# Tuning a helical minibinder against an Entamoeba WWE domain-containing protein

The target is a WWE domain-containing protein from Entamoeba, possibly just one domain of it. The site is a patch of strands and adjoining loops, mostly toward the C-terminal end, and the binder is a helical miniprotein of 69 residues. All structures and binding outcomes here are computed predictions, not experimental measurements.

Target sequence: MSKIYREPTVYYQWEWEEVKGVFFSSRWTPYRRAENKLLEEHYQEFLDEIYIGTVSLSNVQQKKQLTVGDYEIDFKNLKQVNKQTGTTRSIRRVRVEIEWNNIQWCYSGKPCSSHISKILEDNYIKYVDGGDEVIELTLGKKHQKYSIDYVTFVQKNLTTNTYRKLSRVVLPNITN

Starting binder: MPRFRSQAEALAFYERLYAGGMSFQEVMRLAERQLAGASPENRMDYKYAMRDLAQEVPSSDDERGRRRQ

Predicted complex (target, then binder):
């Protein structure tokens, strides 16, 4: 049975900038899944309010501040402000594209069997659709139990307590 | 056992241990034990630190110390 092409899934991941102590090296930390959904929804409302205010209404609407947990979000300036301490941090909106066609899963950079790759992919689809972040699978000839963590991209062998890095690779199309 | 209040704090701790000679396997086991003791609101800081460390470690190093099944 031929495989049906699936359009890429596009979503936006919000991240906040964490500045390390004495050195000015920074990392961008993704907002958790529920928080990210809330940020994206309110960002769309913010964009709609700007459009209405600039095109449909002569008056500038009073800007509403979004609160996510203990933080106030300023979409105009792309900042989050801790309501308790006043600490500000930059935020950013990153476009993420998930390709679904020609996928190969790898352990430590090496392709796994097509059978295992299909199992990992089928569960990855469920995860992206809101399913569990960590799953348990029985794999291989010895029927060992593994945990697969789609947040960390790490597999743990529950029998040996050893870890392997996972990667999800889009293979190039082969043209006839 | 240290309790971290951010992903960056957790990652810095694990990076120091790894740079100091602990294997990837040893650091991951430690991180998982600390994750198990973390409050729900801090649990993701540990998970994201584990993700970042795994991405930083070369593939040849994450194979060190594992037993082939």
């Amino acid at each position: 049975m031929s495989k049906i092409y699936r359009e890429p899934t596009v979503y936006y991941q919000w991240e906040w900038e964490e500045v390390k102590g004495v050195f000015f090296s920074s990392r961008w930390t993704p907002y958790r899944r529920a928080e990210n959904k809330l940020l994206e929804e309110h960002y769309q409302e913010f964009l709609d309010e700007i459009y209405i205010g600039t095109v449909s209404l002569s008056n500038v609407q009073q800007k509403k501040q979004l609160t996510v947990g203990d933080y106030e979000i300023d979409f105009k300036n792309l900042k989050q402000v801790n309501k308790q301490t006043g600490t500000t941090r930059s935020i950013r909106r990153v476009r993420v594209e998930i390709e679904w066609n020609n996928i190969q899963w790898c352990y430590s950079g090496k392709p796994c069997s097509s059978h295992i790759s299909k199992i990992l992919e089928d569960n990855y689809i469920k995860y992206v659709d809101g399913g569990d972040e960590v799953i348990e699978l029985t794999l291989g000839k010895k029927h060992q139990k593994y945990s697969i963590d789609y947040v960390t991209f790490v597999q743990k062998n529950l029998t040996t307590n050893t870890y392997r890095k996972l990667s999800r690779v889009v293979l190039p199309n082969i043209t006839n | 056992m240290p309790r971290f209040r951010s992903q960056a704090e957790a990652l810095a701790f694990y990076e120091r241990l790894y740079a100091g000679g602990m294997s990837f396997q040893e650091v991951m086991r430690l991180a998982e034990r600390q994750l198990a003791g973390a409050s729900p609101e801090n649990r993701m800081d540990y998970k994201y630190a584990m993700r970042d460390l795994a991405q930083e470690v070369p593939s040849s190093d994450d194979e060190r110390g594992r037993r082939r099944q």

At the outset, binder helix 1 lies near target Arg27 and helix 2 against target Tyr163. Helix 3 crosses target Val151 and Thr152, and helix 4 meets target Ser108 and Lys165. Mutations are always in the binder, and each design is built on the best design so far.

## The binder helices on the strand face

The first design is F24R/D62L. Phe24 only grazes target Tyr163, while Asp62 hydrogen-bonds to target Ser108 and the Lys165 backbone. Relative to the start, it probably binds far worse. No reliable pose emerges; leucine cannot make aspartate's side-chain hydrogen bonds, but either mutation could be responsible.

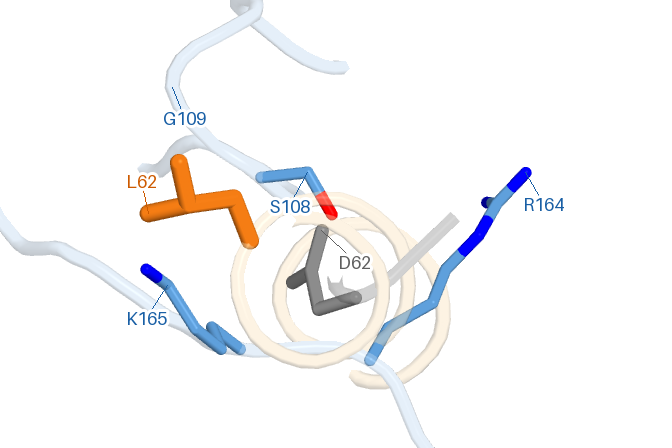
D62L overlaid on the earlier pose near target Ser108, Arg164 and Lys165, with the old side chain gray, the new one orange and target residues blue. These views use one predicted model apiece and draw its polar contacts as dashes; the text goes by what most predictions agree on, which may be fewer bonds.

M44D/R67N replaces Met44, which packs against target Arg32 and Val151, and Arg67, which has no steady partner. This binder is predicted to underperform the start badly. Its placement is uncertain, perhaps because a short, charged aspartate cannot supply methionine's nonpolar packing.

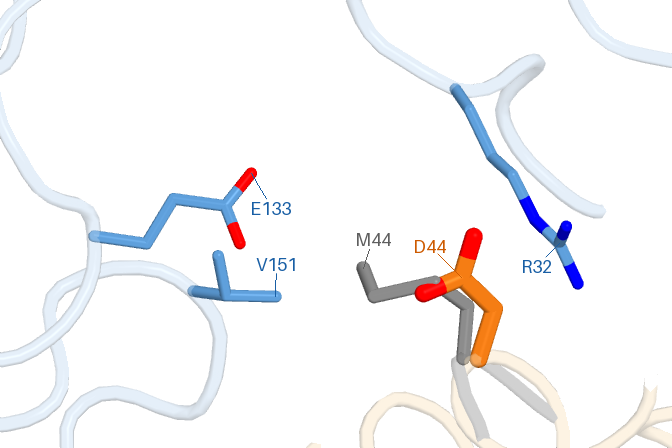
M44D overlaid on the earlier pose near target Arg32, Glu133 and Val151.

In E15Q/M28W, Glu15 starts out salt-bridged to target Arg27, and Met28 rests on target Val154 and Tyr163. If I had to sum up the prediction, it would be far better, and both mutations carry forward. Gln15 loses the salt bridge, but Trp28 keeps methionine's partners and adds target Thr152. The broad indole plausibly covers this patch more fully, though Gln15 may contribute too.

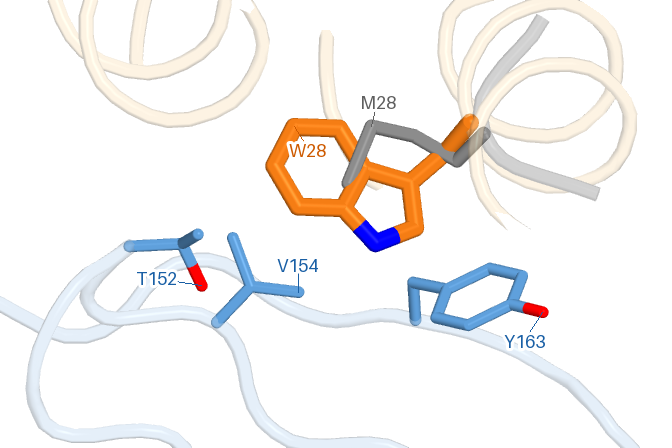
M28W with target Thr152, Val154 and Tyr163.

Next is F24V/R29I. Phe24 now packs on target Lys165, while Arg29 hydrogen-bonds to the target's Asn161 backbone and leans on its Tyr163. In terms of predicted binding, this is a large step backward from the best design so far. There is no dependable pose. Both replacements are shorter and beta-branched, which may cost reach and helix stability.

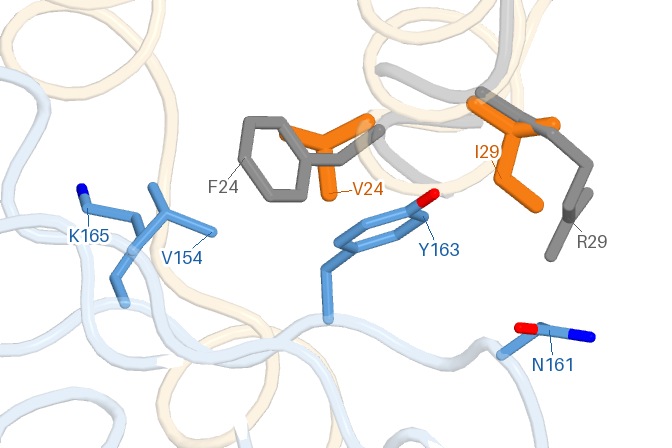
R29I and F24V overlaid on the earlier pose near target Asn161, Tyr163 and Lys165.

Q25S/R51F alters Gln25, which packs on target Thr162 and Tyr163 and hydrogen-bonds to the latter's backbone, and Arg51, which lies on target Val151 and Thr152. Relative to the best design so far, it probably binds much worse. The complex cannot be placed confidently. Serine may fall short of that backbone, or a rigid ring may fit poorly where arginine could bend.

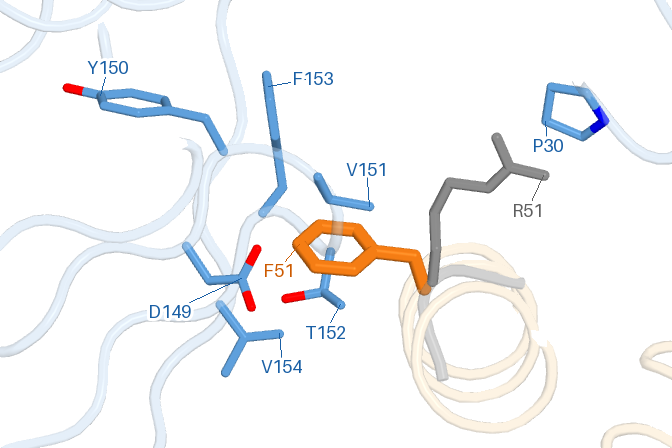
R51F overlaid on the earlier pose near target Asp149, Val151 and Thr152.

Q25N/E63D trims a methylene from that same Gln25 and from Glu63, which hydrogen-bonds to target Ser108 and pairs with target Arg164. This binder is expected to underperform the best design so far. The pose shifts: Asn25 holds target Tyr163 but leaves Thr162, and Asp63 has no steady contact. With the chemical groups unchanged, length seems to matter.

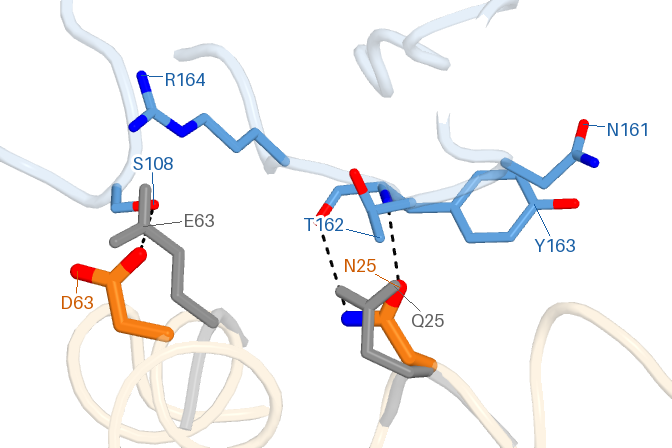
Q25N and E63D with target Ser108, Thr162, Tyr163 and Arg164.

## Helix 1 and the loop contacts

E9M/L11R changes helix 1 residues that have no steady target contact at this stage. Summed up briefly, the prediction is far worse. Neither new side chain engages the target, and the small packing changes elsewhere do not explain the drop.

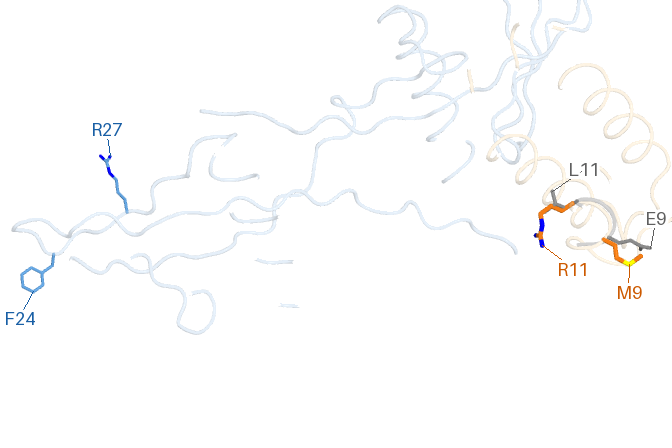
L11R and E9M with target Phe24 and Arg27.

S39P/S59D takes Ser39, a loop residue without a steady partner, and Ser59, which sits against target Ser108. In terms of modelled binding, it improves on the best design so far, and both mutations stay. Asp59 packs on target Ser108 and Gly109 and forms a salt bridge with target Lys165. An acid suits this basic corner, although Pro39, still out of contact, might help by stiffening its loop.

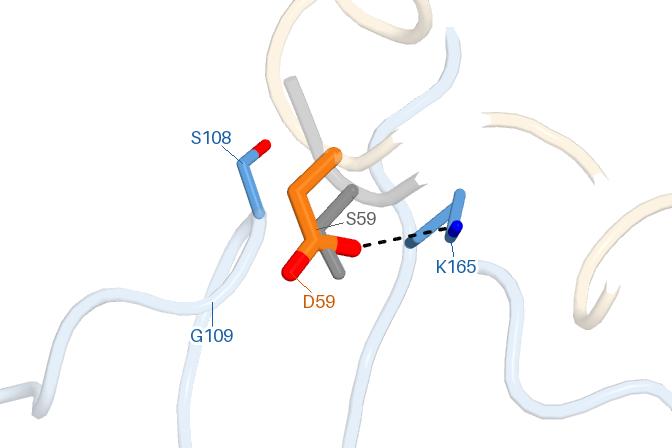
S59D with target Ser108, Gly109 and Lys165.

K47Q/D62L changes Lys47, salt-bridged to target Asp149 and packed on Val151, along with Asp62, still bonded to target Ser108 and Lys165. Relative to the best design so far, it probably binds far worse. Gln47 hydrogen-bonds to target Glu133 instead, and Leu62 settles along target Tyr163 to Lys165. Binder Gln25 and Arg29 also lose their bonds to the target backbone, so the new packing apparently fails to repay the polar losses.

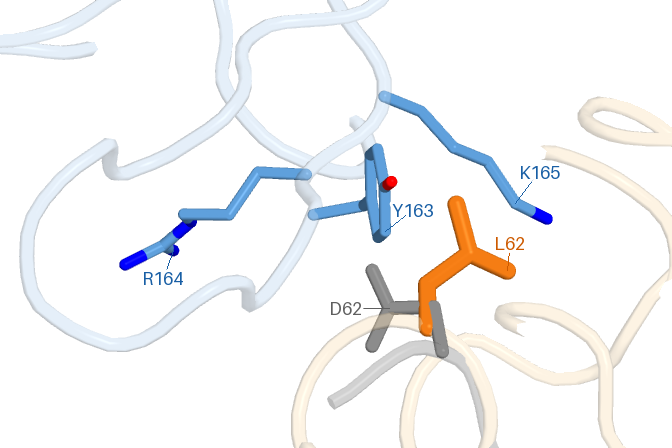
D62L with target Tyr163, Arg164 and Lys165, the old binder overlaid on the new pose.

R29W/D62Y puts aromatics in place of Arg29, bonded to the target's Asn161 backbone, and of the same Asp62. This binder is predicted to fall well short of the best design so far. Trp29 finds no steady partner, while Tyr62 lies along target Tyr163 to Lys165 without aspartate's hydrogen bonds. Binder Glu32 also loses its salt bridge to target Lys156. As with leucine, bulk at position 62 seems a poor substitute for polar anchoring.

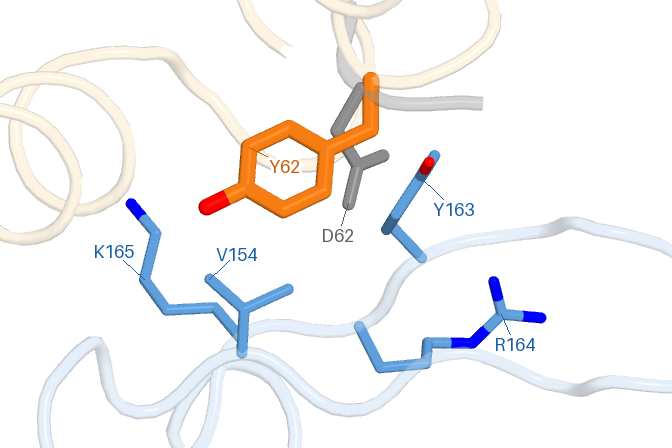
D62Y with target Tyr163, Arg164 and Lys165, the old binder overlaid on the new pose.

## Helix 3 and its neighbors

Y14W/L53F enlarges Tyr14 and Leu53, neither in steady contact with the target. In a word, the prediction is better, and both mutations are kept. The new rings make no steady target contact either, so the interface does not explain the gain; firmer packing within the binder is one guess.

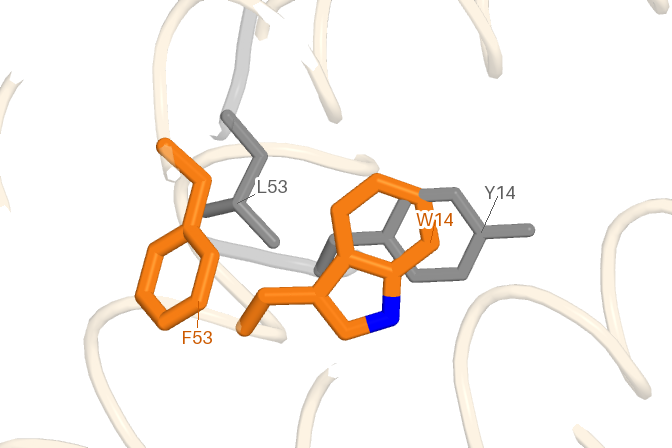
Y14W and L53F, with no target residue close enough to draw.

In A54R/E63R, Ala54 uses its backbone to hydrogen-bond to target Lys165, and Glu63 pairs with target Arg164. In terms of predicted binding, this is a step backward from the best design so far. Arg54 adds hydrogen bonds to the target backbone at Thr152, Phe153 and Leu166, but sits near target Lys165, while Arg63 faces target Arg164. Repulsion and the lost salt bridge probably outweigh the extra bonds.

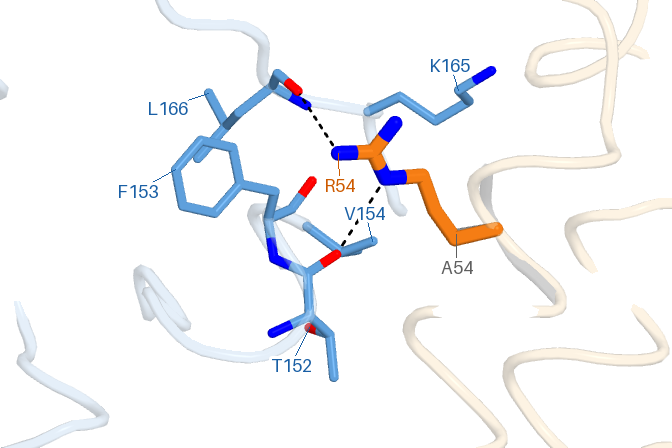
A54R with target Thr152, Phe153, Lys165 and Leu166, the old binder overlaid on the new pose.

F24I/K47Y replaces Phe24, resting on target Lys165, and Lys47, which crosses target Val151 and Thr152 to pair with Asp149. Relative to the best design so far, it probably binds much worse. No trustworthy pose results. Tyrosine cannot form lysine's salt bridge, and isoleucine may miss packing that the phenyl ring provides.

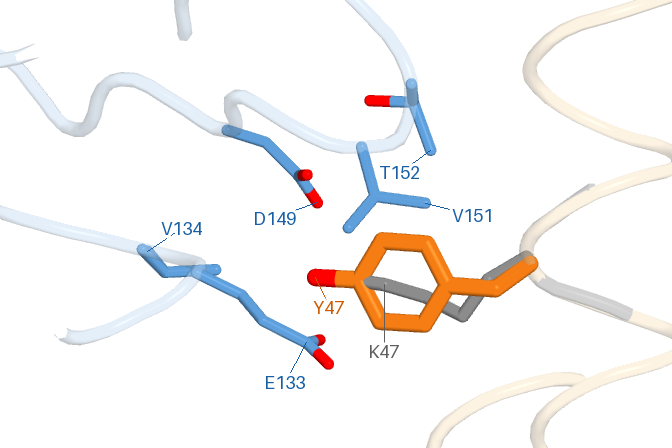
K47Y overlaid on the earlier pose near target Asp149, Val151 and Thr152.

E41D/K47E shortens Glu41, now without a steady partner, and reverses the charge of Lys47 opposite target Asp149. This binder is expected to underperform the best design so far by a wide margin. The pose shifts, leaving Glu47 near target Glu133 and Asp41 just brushing target Arg32. This acidic patch appears to want a positive partner.

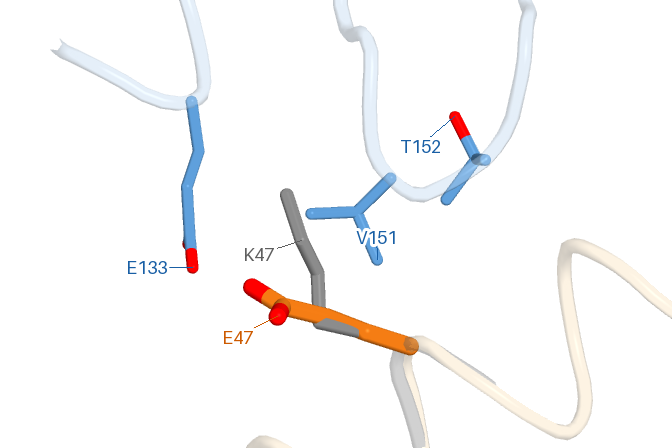
K47E with target Glu133, Val151 and Thr152, the old binder overlaid on the new pose.

## Around target Tyr163 and Val151

Q25R/E32K changes Gln25, bonded to the target's Tyr163 backbone, and Glu32, which hydrogen-bonds to that tyrosine and pairs with target Lys156. If I had to sum up the prediction, it would be much worse. The binder has no settled pose. Lys32 would face another lysine, a plausible cause, although Arg25 may also disturb the fit.

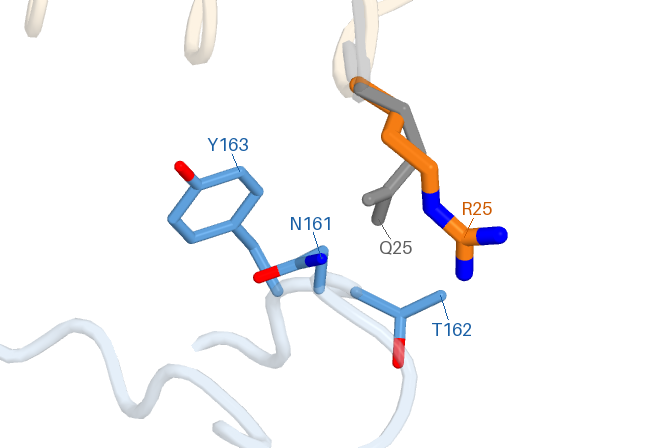
Q25R overlaid on the earlier pose near target Asn161, Thr162 and Tyr163.

Y48M/R51H replaces Tyr48, packed on target Val151, and Arg51, which covers target Val151 and Thr152 close to the like-charged Arg27. In terms of computed binding, it is a step down from the best design so far. The pose shifts, with Met48 moving to target Trp16, Tyr71 and Arg89, and His51 adding target Glu18 and Phe153. Binder Asp62 loses its bond to the target's Lys165 backbone, suggesting that the new packing costs anchoring elsewhere.

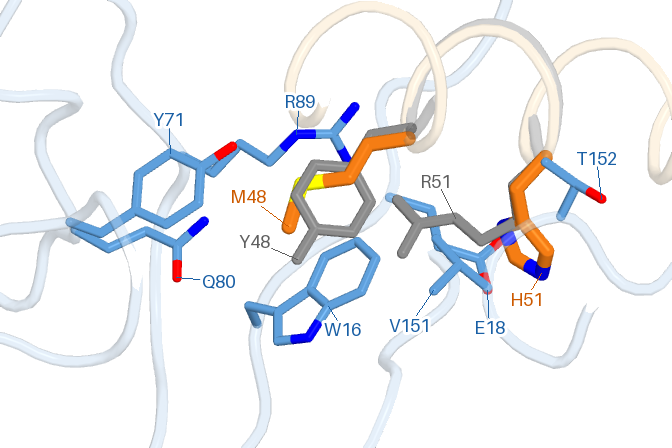
R51H and Y48M with target Trp16, Glu18, Tyr71, Arg89 and Val151, the old binder overlaid on the new pose.

Q25F/K47F puts phenylalanine in place of Gln25, on target Tyr163, and Lys47, paired with target Asp149. Relative to the best design so far, it probably binds far worse. The pose is different altogether: Phe25 lies among target Tyr11, Gln13, Pro30 and Val96, and Phe47 on target Leu171 and Ile174. The polar originals likely help specify where the binder sits.

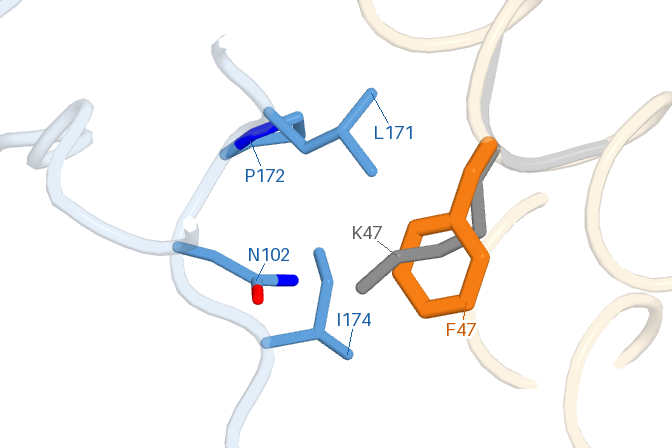
K47F with target Leu171, Pro172 and Ile174, the old binder overlaid on the new pose.

## What the target wants from a binder

The best design overall carries Y14W/E15Q/M28W/S39P/L53F/S59D. It is predicted to bind far better than the start, with a confidently modelled interface.

Final binder: MPRFRSQAEALAFWQRLYAGGMSFQEVWRLAERQLAGAPPENRMDYKYAMRDFAQEVPDSDDERGRRRQ

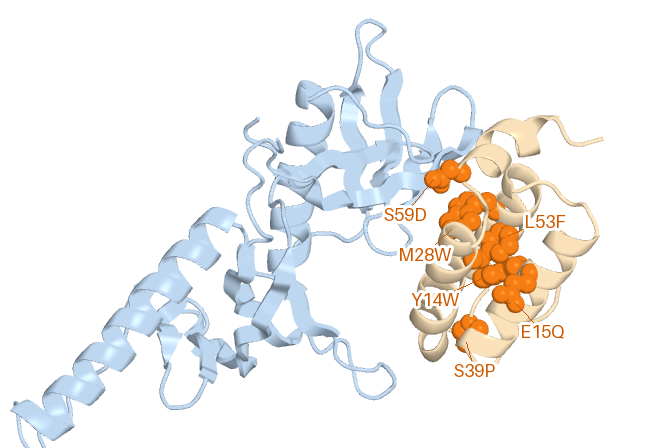
The final complex, with the target pale blue, the binder pale orange and side chains that differ from the start as orange spheres.

Mutations came in pairs, so individual preferences are inferences. On helix 2, the predictions favor a large aromatic at position 28 over target Thr152, Val154 and Tyr163, and Phe24 against target Lys165. Around these, Gln25 and Arg29 supply long hydrogen-bonding side chains for the target backbone, and Glu32 an acid for target Lys156.

On helix 3, they favor lysine at position 47 for target Asp149, with Tyr48 and Arg51 packed over target Val151. Binder Ala54 and Val57 hold target Lys165 through their backbones. Helix 4 does best acidic, with Asp59, Asp62 and the longer Glu63 serving target Ser108, Arg164 and Lys165.

The predictions argue against shortening these polar side chains, swapping them for hydrophobic bulk, or reversing the charge at binder positions 32, 47 or 63. Added contacts alone are a poor guide, and positions that do not touch the target can move predicted binding either way.